Designing a nanobody against an LSM domain protein

The target is an LSM domain-containing protein from Methanobrevibacter, possibly one domain of it: MENREFEVNEQFLAFKGKKVLVGLRNDVEVIGTLIAIDNYLNSIIEEQDGKIQSLKGGEVNYIVLEED

The starting binder is a 125-residue nanobody: QVQLQESGGGLVQAGGSLRLSCAASGHTLIIGAMGWFRQAPGKEREFVGAISLATGSTSYADSVKDRFTISRDNAKNTVYLEMNNLKPEDTAVYYCAAANMLSTSGLPRKYIRYWGQGTQVTVSS

A model of the two together, with the target as the first chain:
Amino acid sequence: MENREFEVNEQFLAFKGKKVLVGLRNDVEVIGTLIAIDNYLNSIIEEQDGKIQSLKGGEVNYIVLEED
Amino acid sequence: QVQLQESGGGLVQAGGSLRLSCAASGHTLIIGAMGWFRQAPGKEREFVGAISLATGSTSYADSVKDRFTISRDNAKNTVYLEMNNLKPEDTAVYYCAAANMLSTSGLPRKYIRYWGQGTQVTVSS
């Protein structure tokens, strides 16, 4: 089958719209709402003050759900 | 919410091999990283290895590098730990661990949300 859905896409969508903590390769952490993400972990984060930050997948170690 | 069930532990002679399995059930879509820790009597639980469920990338503790392999079967929501050339010092309870994260490497202990009950591996000389 040439055109099909992949499990990776569904896992990325499950994080979209949620509060996340992004751990970067330089040990910096970014906290905000995950607005967009792609299969290469390029992501867009909206911080609590409304600031939009774009992160390149190559600098991302992990994206973790922020829990209460 | 998410349950992790290990299996495959047992008694094995030094130099032998064993494969552990960890089946995840429940709300598994948000589980993007899984791995293995082990705990010998009187010691702290230590990292063994991890796999990114999104990318398939693996990482291992130096003590098991080149002897242990982690793999996954997405259709079964299962990860495996294949242990080769086992040594008496590998004797421990092996725990499956999982986090609500997307990872390119590693499984930092502070983000682990779910633990299995553990399976005993005993390596005799």

The target site comprises a helical patch (Glu10, Gln11, Phe12, Ala14, Phe15), a strand from Asn61 to Leu65, and neighbors including Leu21, Glu29, Leu41, Val60 and Glu67. The binder meets it with three loops, CDR1, CDR2 and CDR3. Numbering is sequential along each chain, with no antibody scheme.

Every structure and effect on binding here is a model's prediction, not a measurement. Each trial makes replacements in the binder and is compared with the baseline, the best design so far.

Problem 1. What follows from leucine 29 to glutamine in CDR1, with serine 105 to valine in CDR3?

Solution. Predicted binding holds about level. Leu29 rests against target Glu10, Gln11 and Ala14, whereas glutamine only grazes the last two, and binder Ile31 loses its backbone hydrogen bond to target Gln11. Val105 sits closer against target Asn61 than serine does, so gain and loss may cancel.

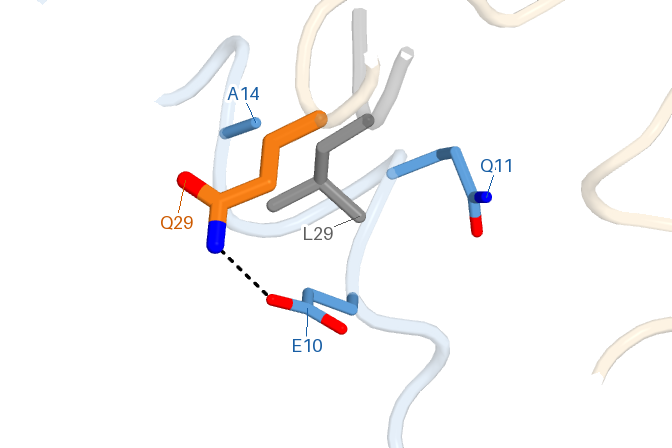
Leucine 29 to glutamine beside target Glu10, Gln11 and Ala14, with the old side chain gray, the new orange and the target blue. Each close-up shows one of several predicted models, with close polar atoms joined by dashes; some don't hold up in repeat predictions, and the text doesn't count them.

Problem 2. How does leucine 102 to tyrosine, in CDR3, fare?

Solution. It is far less likely to bind, by the model. Leu102 lies against target Phe12 and Phe15 while its backbone hydrogen-bonds to target Ile63. The variant has no reliable placement; perhaps this oily pocket cannot accommodate tyrosine's hydroxyl.

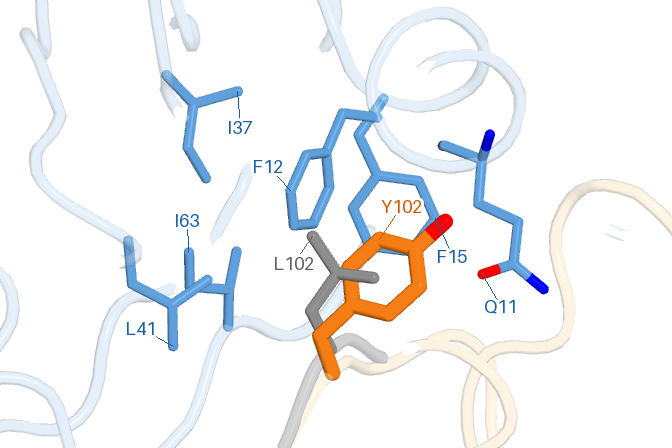
Leucine 102 to tyrosine near target Phe12, Phe15 and Ile63.

Problem 3. What about arginine 113 to asparagine, late in CDR3?

Solution. The prediction hardly moves. Arginine forms a salt bridge with target Glu67, and asparagine makes no lasting contact, so that charge pair appears dispensable.

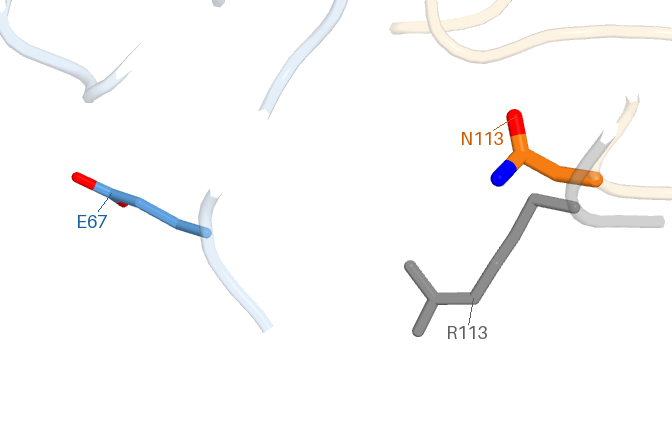
Arginine 113 to asparagine near target Glu67.

Problem 4. What happens with leucine 29 to valine, leucine 53 to phenylalanine and tyrosine 111 to asparagine, one in each loop?

Solution. The variant underperforms in silico, and its pose is uncertain. In the baseline, Leu29 covers the target helix, Leu53 brushes target Gln11, and Tyr111 lies on target Tyr62 and Val64 while hydrogen-bonding to Glu29. Losing that ring is a plausible cause, but is not isolated.

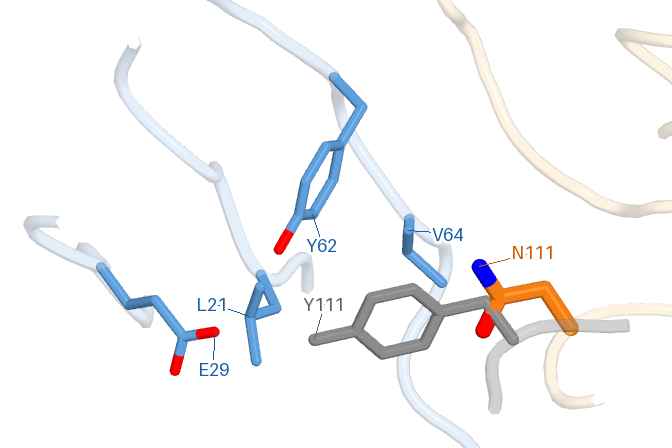
Tyrosine 111 to asparagine near target Glu29, Tyr62 and Val64.

Problem 5. What does serine 103 to tyrosine do in CDR3?

Solution. A weaker binder is expected, with no dependable pose. Serine only skims target Asn61 and Tyr62, but both its neighbors bond to the target's backbone, and a bulky ring may disturb that pairing.

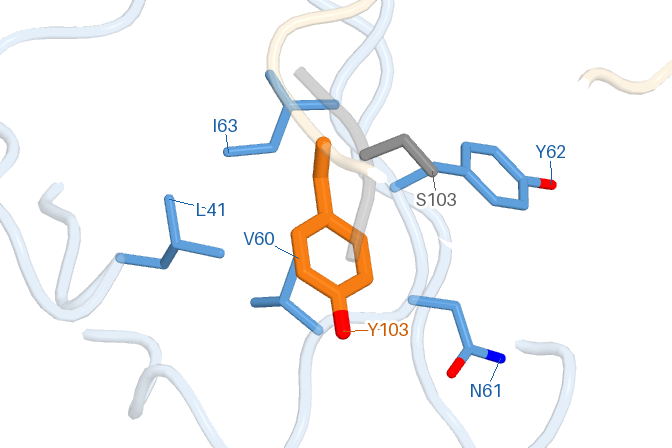
Serine 103 to tyrosine near target Asn61 and Tyr62.

Problem 6. And tyrosine 111 to glutamate?

Solution. Binding becomes less likely, by the model, which cannot place the variant confidently. Glutamate removes the ring from target Tyr62 and Val64 and would bring negative charge near target Glu29; either could hurt.

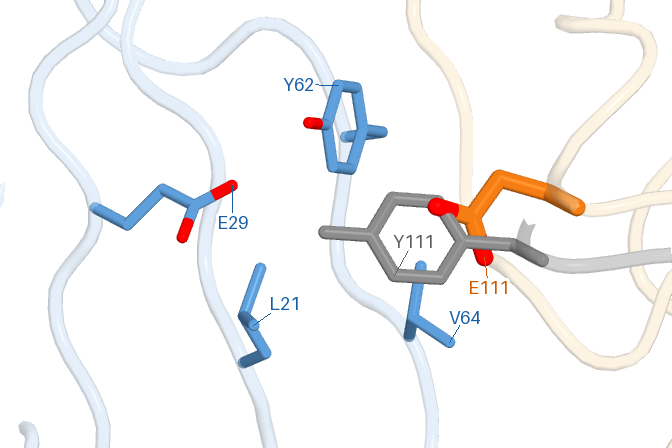
Tyrosine 111 to glutamate near target Glu29, Tyr62 and Val64.

Problem 7. What comes of leucine 53 to methionine in CDR2, with lysine 110 to arginine in CDR3?

Solution. The pair roughly ties the baseline in silico. Methionine, like leucine, just brushes target Gln11. Arginine turns lysine's faint contact with target Glu29 into a salt bridge without evident benefit, perhaps because water competes for surface charges.

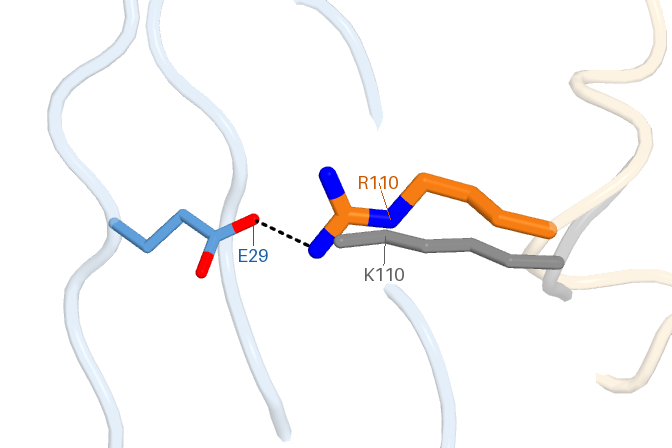
Lysine 110 to arginine near target Glu29.

Problem 8. How do leucine 102 to valine and arginine 113 to histidine fare together?

Solution. They are expected to weaken binding. Valine keeps leucine's contacts and adds target Leu41, while histidine gives up target Glu67 and grazes Leu65. Since that salt bridge seems dispensable in trial 3, the shorter valine is a suspect, though its contacts show no loss.

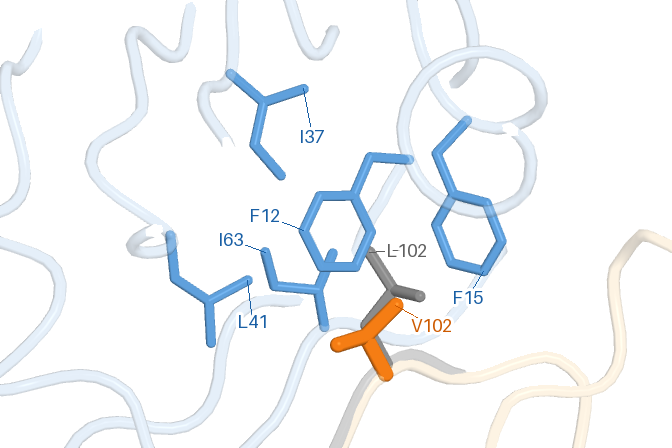
Leucine 102 to valine near target Phe12, Phe15 and Leu41.

Problem 9. What about leucine 102 to asparagine with threonine 104 to isoleucine?

Solution. This variant underperforms badly in silico and has no settled pose. Asparagine would put a polar amide against the target's phenylalanines, and isoleucine lacks the hydroxyl through which Thr104 bonds to the backbone of target Val60 and Asn61. Either could be responsible.

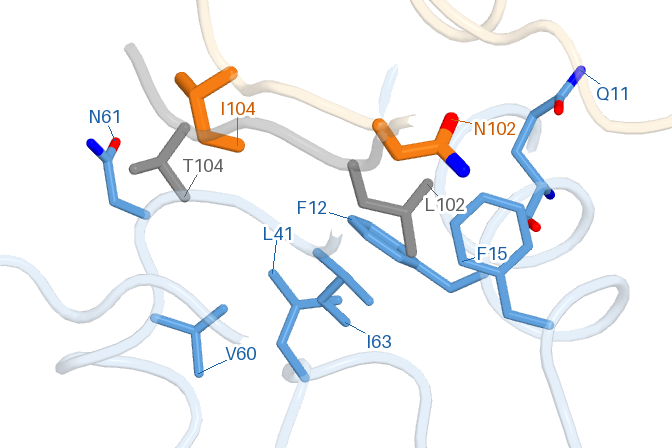
Leucine 102 to asparagine and threonine 104 to isoleucine near target Phe12, Phe15, Val60 and Asn61.

Problem 10. What follows from isoleucine 31 to leucine in CDR1, with alanine 54 to lysine in CDR2?

Solution. By the model, the variant is less likely to bind, and its position is unclear. Ile31 bonds to target Gln11 through its backbone, as leucine also could. Ala54 nestles against target Phe12, where a long, charged lysine may fit poorly.

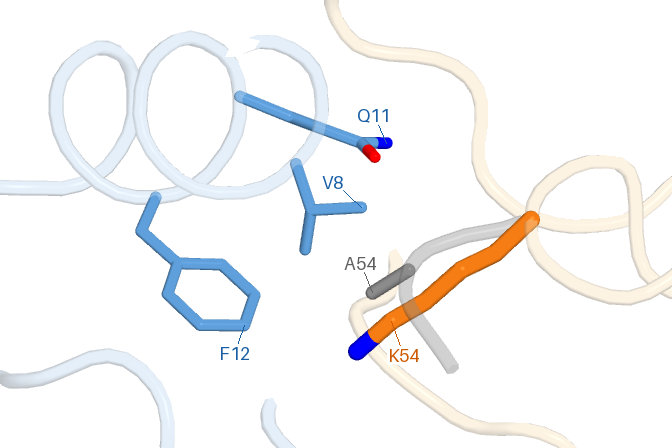
Alanine 54 to lysine near target Gln11 and Phe12.

Problem 11. And asparagine 100 to isoleucine with leucine 102 to asparagine, both in CDR3?

Solution. A much weaker binder is expected, without a trustworthy pose. Asn100 normally leans on target Leu65 and pairs with its backbone. Asn102 is shared with trial 9, suggesting that the pocket rejects a polar group, although neither trial isolates it.

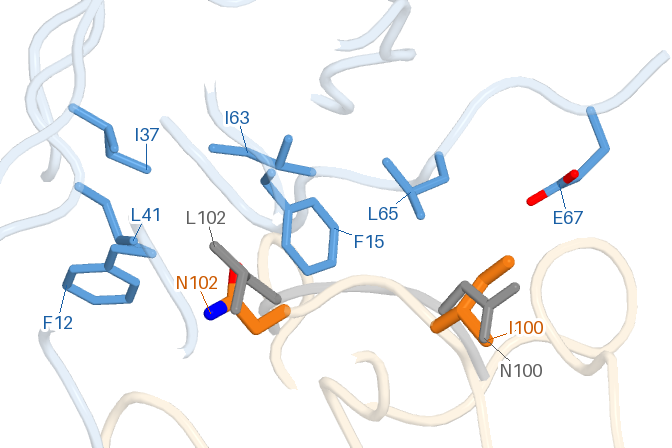
Asparagine 100 to isoleucine and leucine 102 to asparagine, overlaid on the baseline pose near target Phe12, Phe15 and Leu65.

Problem 12. What do serine 105 to isoleucine and arginine 113 to lysine do?

Solution. They outperform in silico, and both enter the baseline. Where serine grazes target Asn61, isoleucine lies against both Asn61 and Tyr62. Lysine loses the salt bridge to target Glu67, so the added nonpolar contact is the likelier, unproven, explanation.

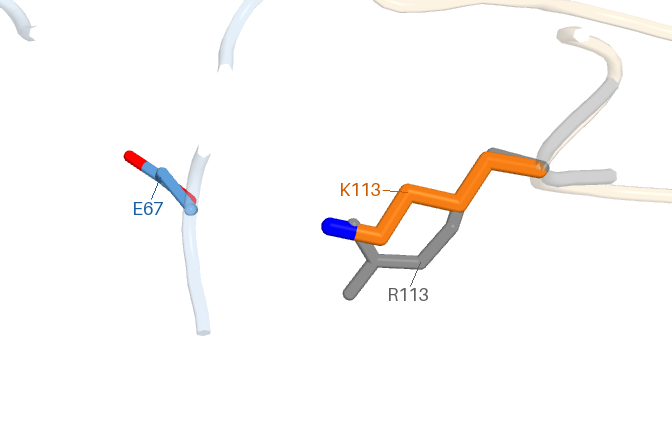
Arginine 113 to lysine near target Glu67.

Problem 13. How does isoleucine 31 to valine fare with leucine 102 to phenylalanine?

Solution. Expected binding stays about the same. Valine preserves the backbone bond to target Gln11, and binder Leu29 settles against target Glu10. Phenylalanine holds target Phe12, Phe15 and Ile63 while trading this baseline's Leu41 contact for Gln11. Its tolerance points to tyrosine's hydroxyl, more than ring size, in trial 2.

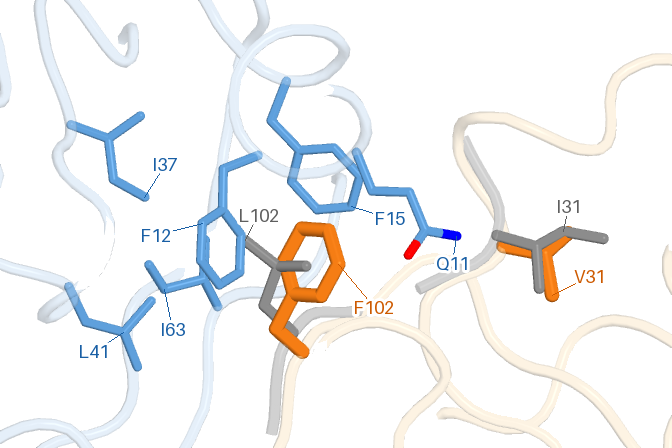
Isoleucine 31 to valine and leucine 102 to phenylalanine near target Gln11, Phe12 and Phe15.

Problem 14. What about leucine 29 to serine, leucine 102 to phenylalanine and tyrosine 111 to phenylalanine?

Solution. The model sees little difference. Leu29 touches the target helix only lightly in this baseline, and serine just grazes Ala14. Phe102 sits as before. Phe111 loses tyrosine's hydrogen bonds to target Glu29 and Tyr62 but keeps its packing and adds Leu21, suggesting the ring matters more than the hydroxyl.

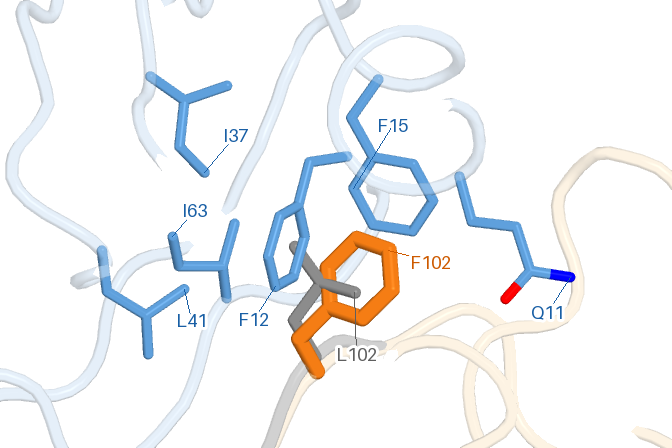
Leucine 102 to phenylalanine near target Gln11, Phe12 and Phe15.

Problem 15. What does leucine 102 to methionine do alone?

Solution. It underperforms in silico. Methionine retains the backbone bond and both target phenylalanines, exchanging target Leu41 for Ile63. These contacts do not explain the decline, though methionine's flexibility may carry a cost.

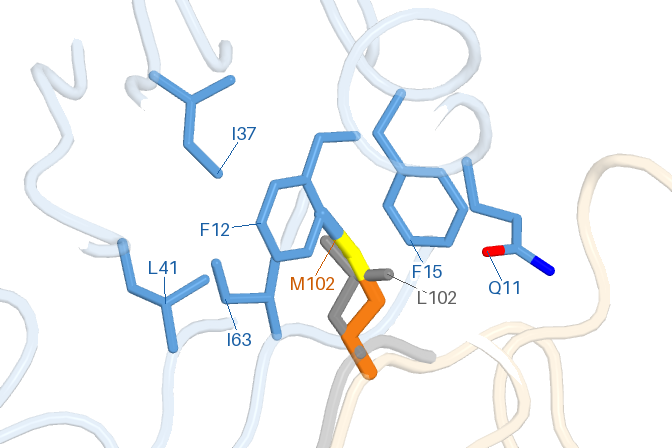
Leucine 102 to methionine near target Phe12, Phe15, Leu41 and Ile63.

Problem 16. And isoleucine 31 to tyrosine?

Solution. Binding is about as likely as before, by the model. The ring spreads over target Gln11, Ala14 and Phe15, the backbone bond to Gln11 passes to binder Gly32, and binder Ala54 also meets Gln11. Binder Ile30 leaves target Leu65, however, possibly offsetting the gains.

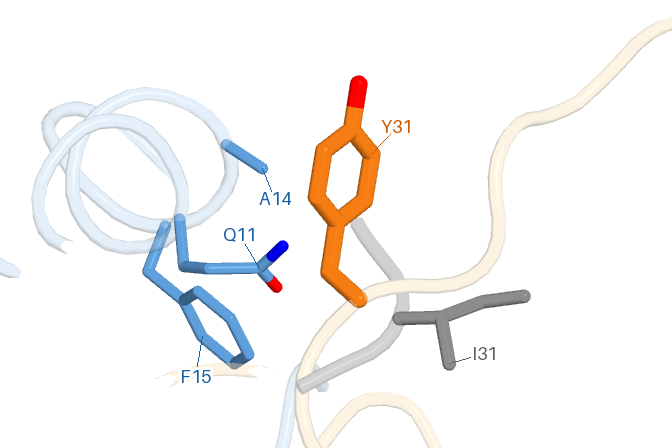
Isoleucine 31 to tyrosine near target Gln11, Ala14 and Phe15.

Problem 17. What comes of threonine 55 to aspartate in CDR2, with lysine 110 to arginine and tyrosine 111 to phenylalanine?

Solution. A stronger binder is expected, and all three are carried forward. Position 55 stays clear of the target, Arg110 newly brushes target Tyr62, and Phe111 again exchanges hydrogen bonds for contact with target Leu21. The last two both appear in earlier ties, so no single replacement earns the credit.

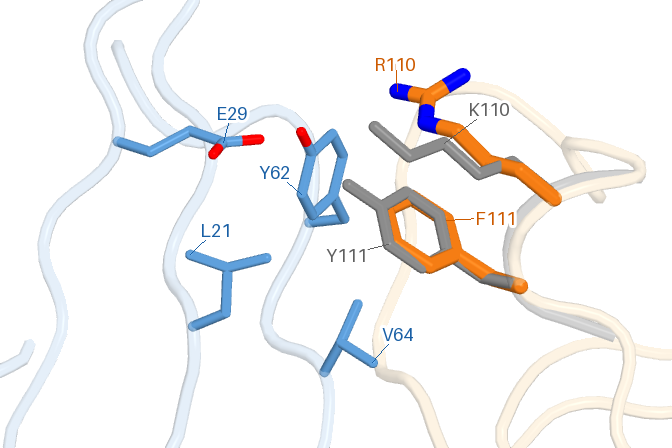
Lysine 110 to arginine and tyrosine 111 to phenylalanine near target Leu21, Tyr62 and Val64.

Problem 18. What follows from threonine 28 to alanine in CDR1, with serine 103 to alanine and threonine 104 to valine?

Solution. The variant is much less likely to bind, by the model. Ala28 drops a faint contact with target Gln11, and Ala103 sits as serine does. Valine keeps the backbone pairing with target Asn61 but loses threonine's side-chain bonds to Val60 and Asn61. Binder Ile30, Ile31 and Ile105 also shed contacts. The missing hydroxyl at 104 is the leading suspect, though not isolated.

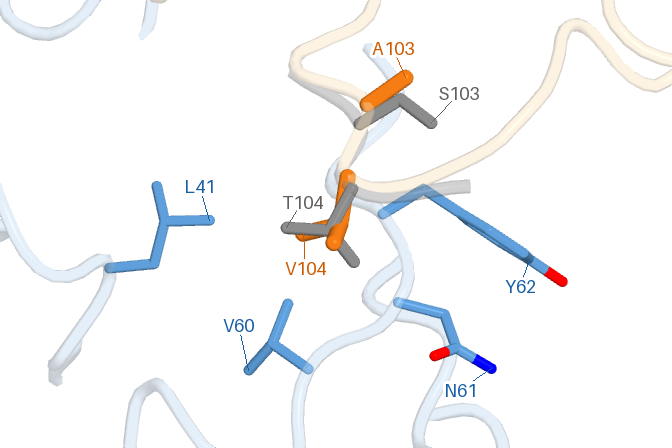
Serine 103 to alanine and threonine 104 to valine near target Val60, Asn61 and Tyr62.

Problem 19. What does leucine 53 to asparagine do?

Solution. It outperforms the baseline in silico and is kept. Leucine merely brushes target Gln11, whereas asparagine hydrogen-bonds to it. Matching one amide with another probably explains the gain.

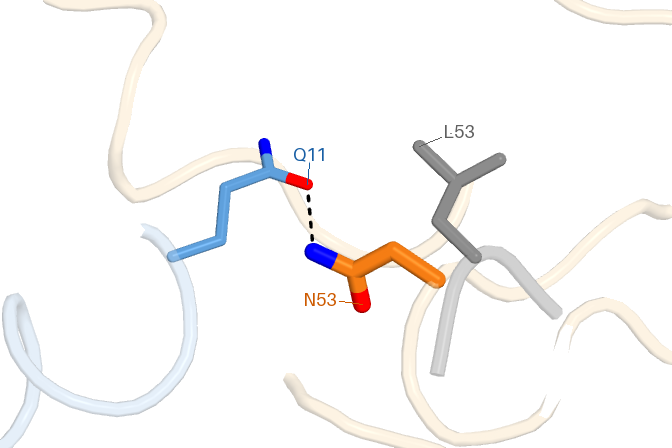
Leucine 53 to asparagine near target Gln11.

The best design carries Asn53, Asp55, Ile105, Arg110, Phe111 and Lys113. Its interface is confidently modelled, and it is expected to be a far stronger binder than the start: QVQLQESGGGLVQAGGSLRLSCAASGHTLIIGAMGWFRQAPGKEREFVGAISNADGSTSYADSVKDRFTISRDNAKNTVYLEMNNLKPEDTAVYYCAAANMLSTIGLPRRFIKYWGQGTQVTVSS

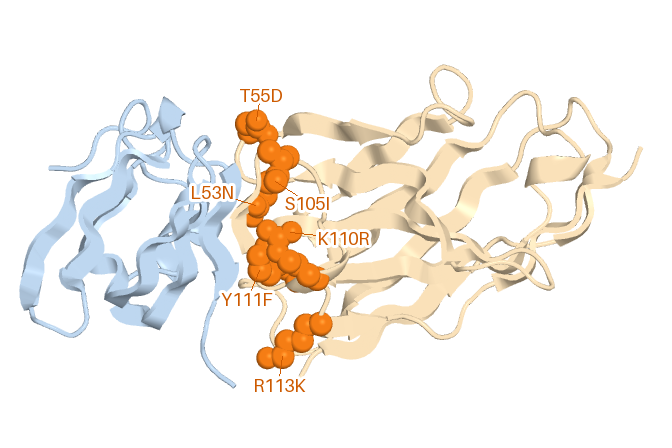
The final complex, target pale blue and binder pale orange, with side chains that differ from the start as orange spheres.

The predictions favor a CDR3 whose positions 100, 102 and 104 pair with the backbone of target Leu65, Ile63 and Asn61. They favor leucine or phenylalanine at 102 against target Phe12 and Phe15, a small residue at 103, and threonine at 104. Around target Tyr62, the preferred design has Met101, Ile105, a hydrogen-bonding Arg110 and an aromatic ring at 111. At the helix, it keeps Ala54 against target Phe12 and offers Gln11 both Asn53 and the CDR1 backbone.

The predictions disfavor polar groups or methionine at 102, bulk at 103, glutamate at 111 and, less certainly, valine at 102, lysine at 54 or losing the hydroxyl at 104. Salt bridges to target Glu29 and Glu67 show little predicted value.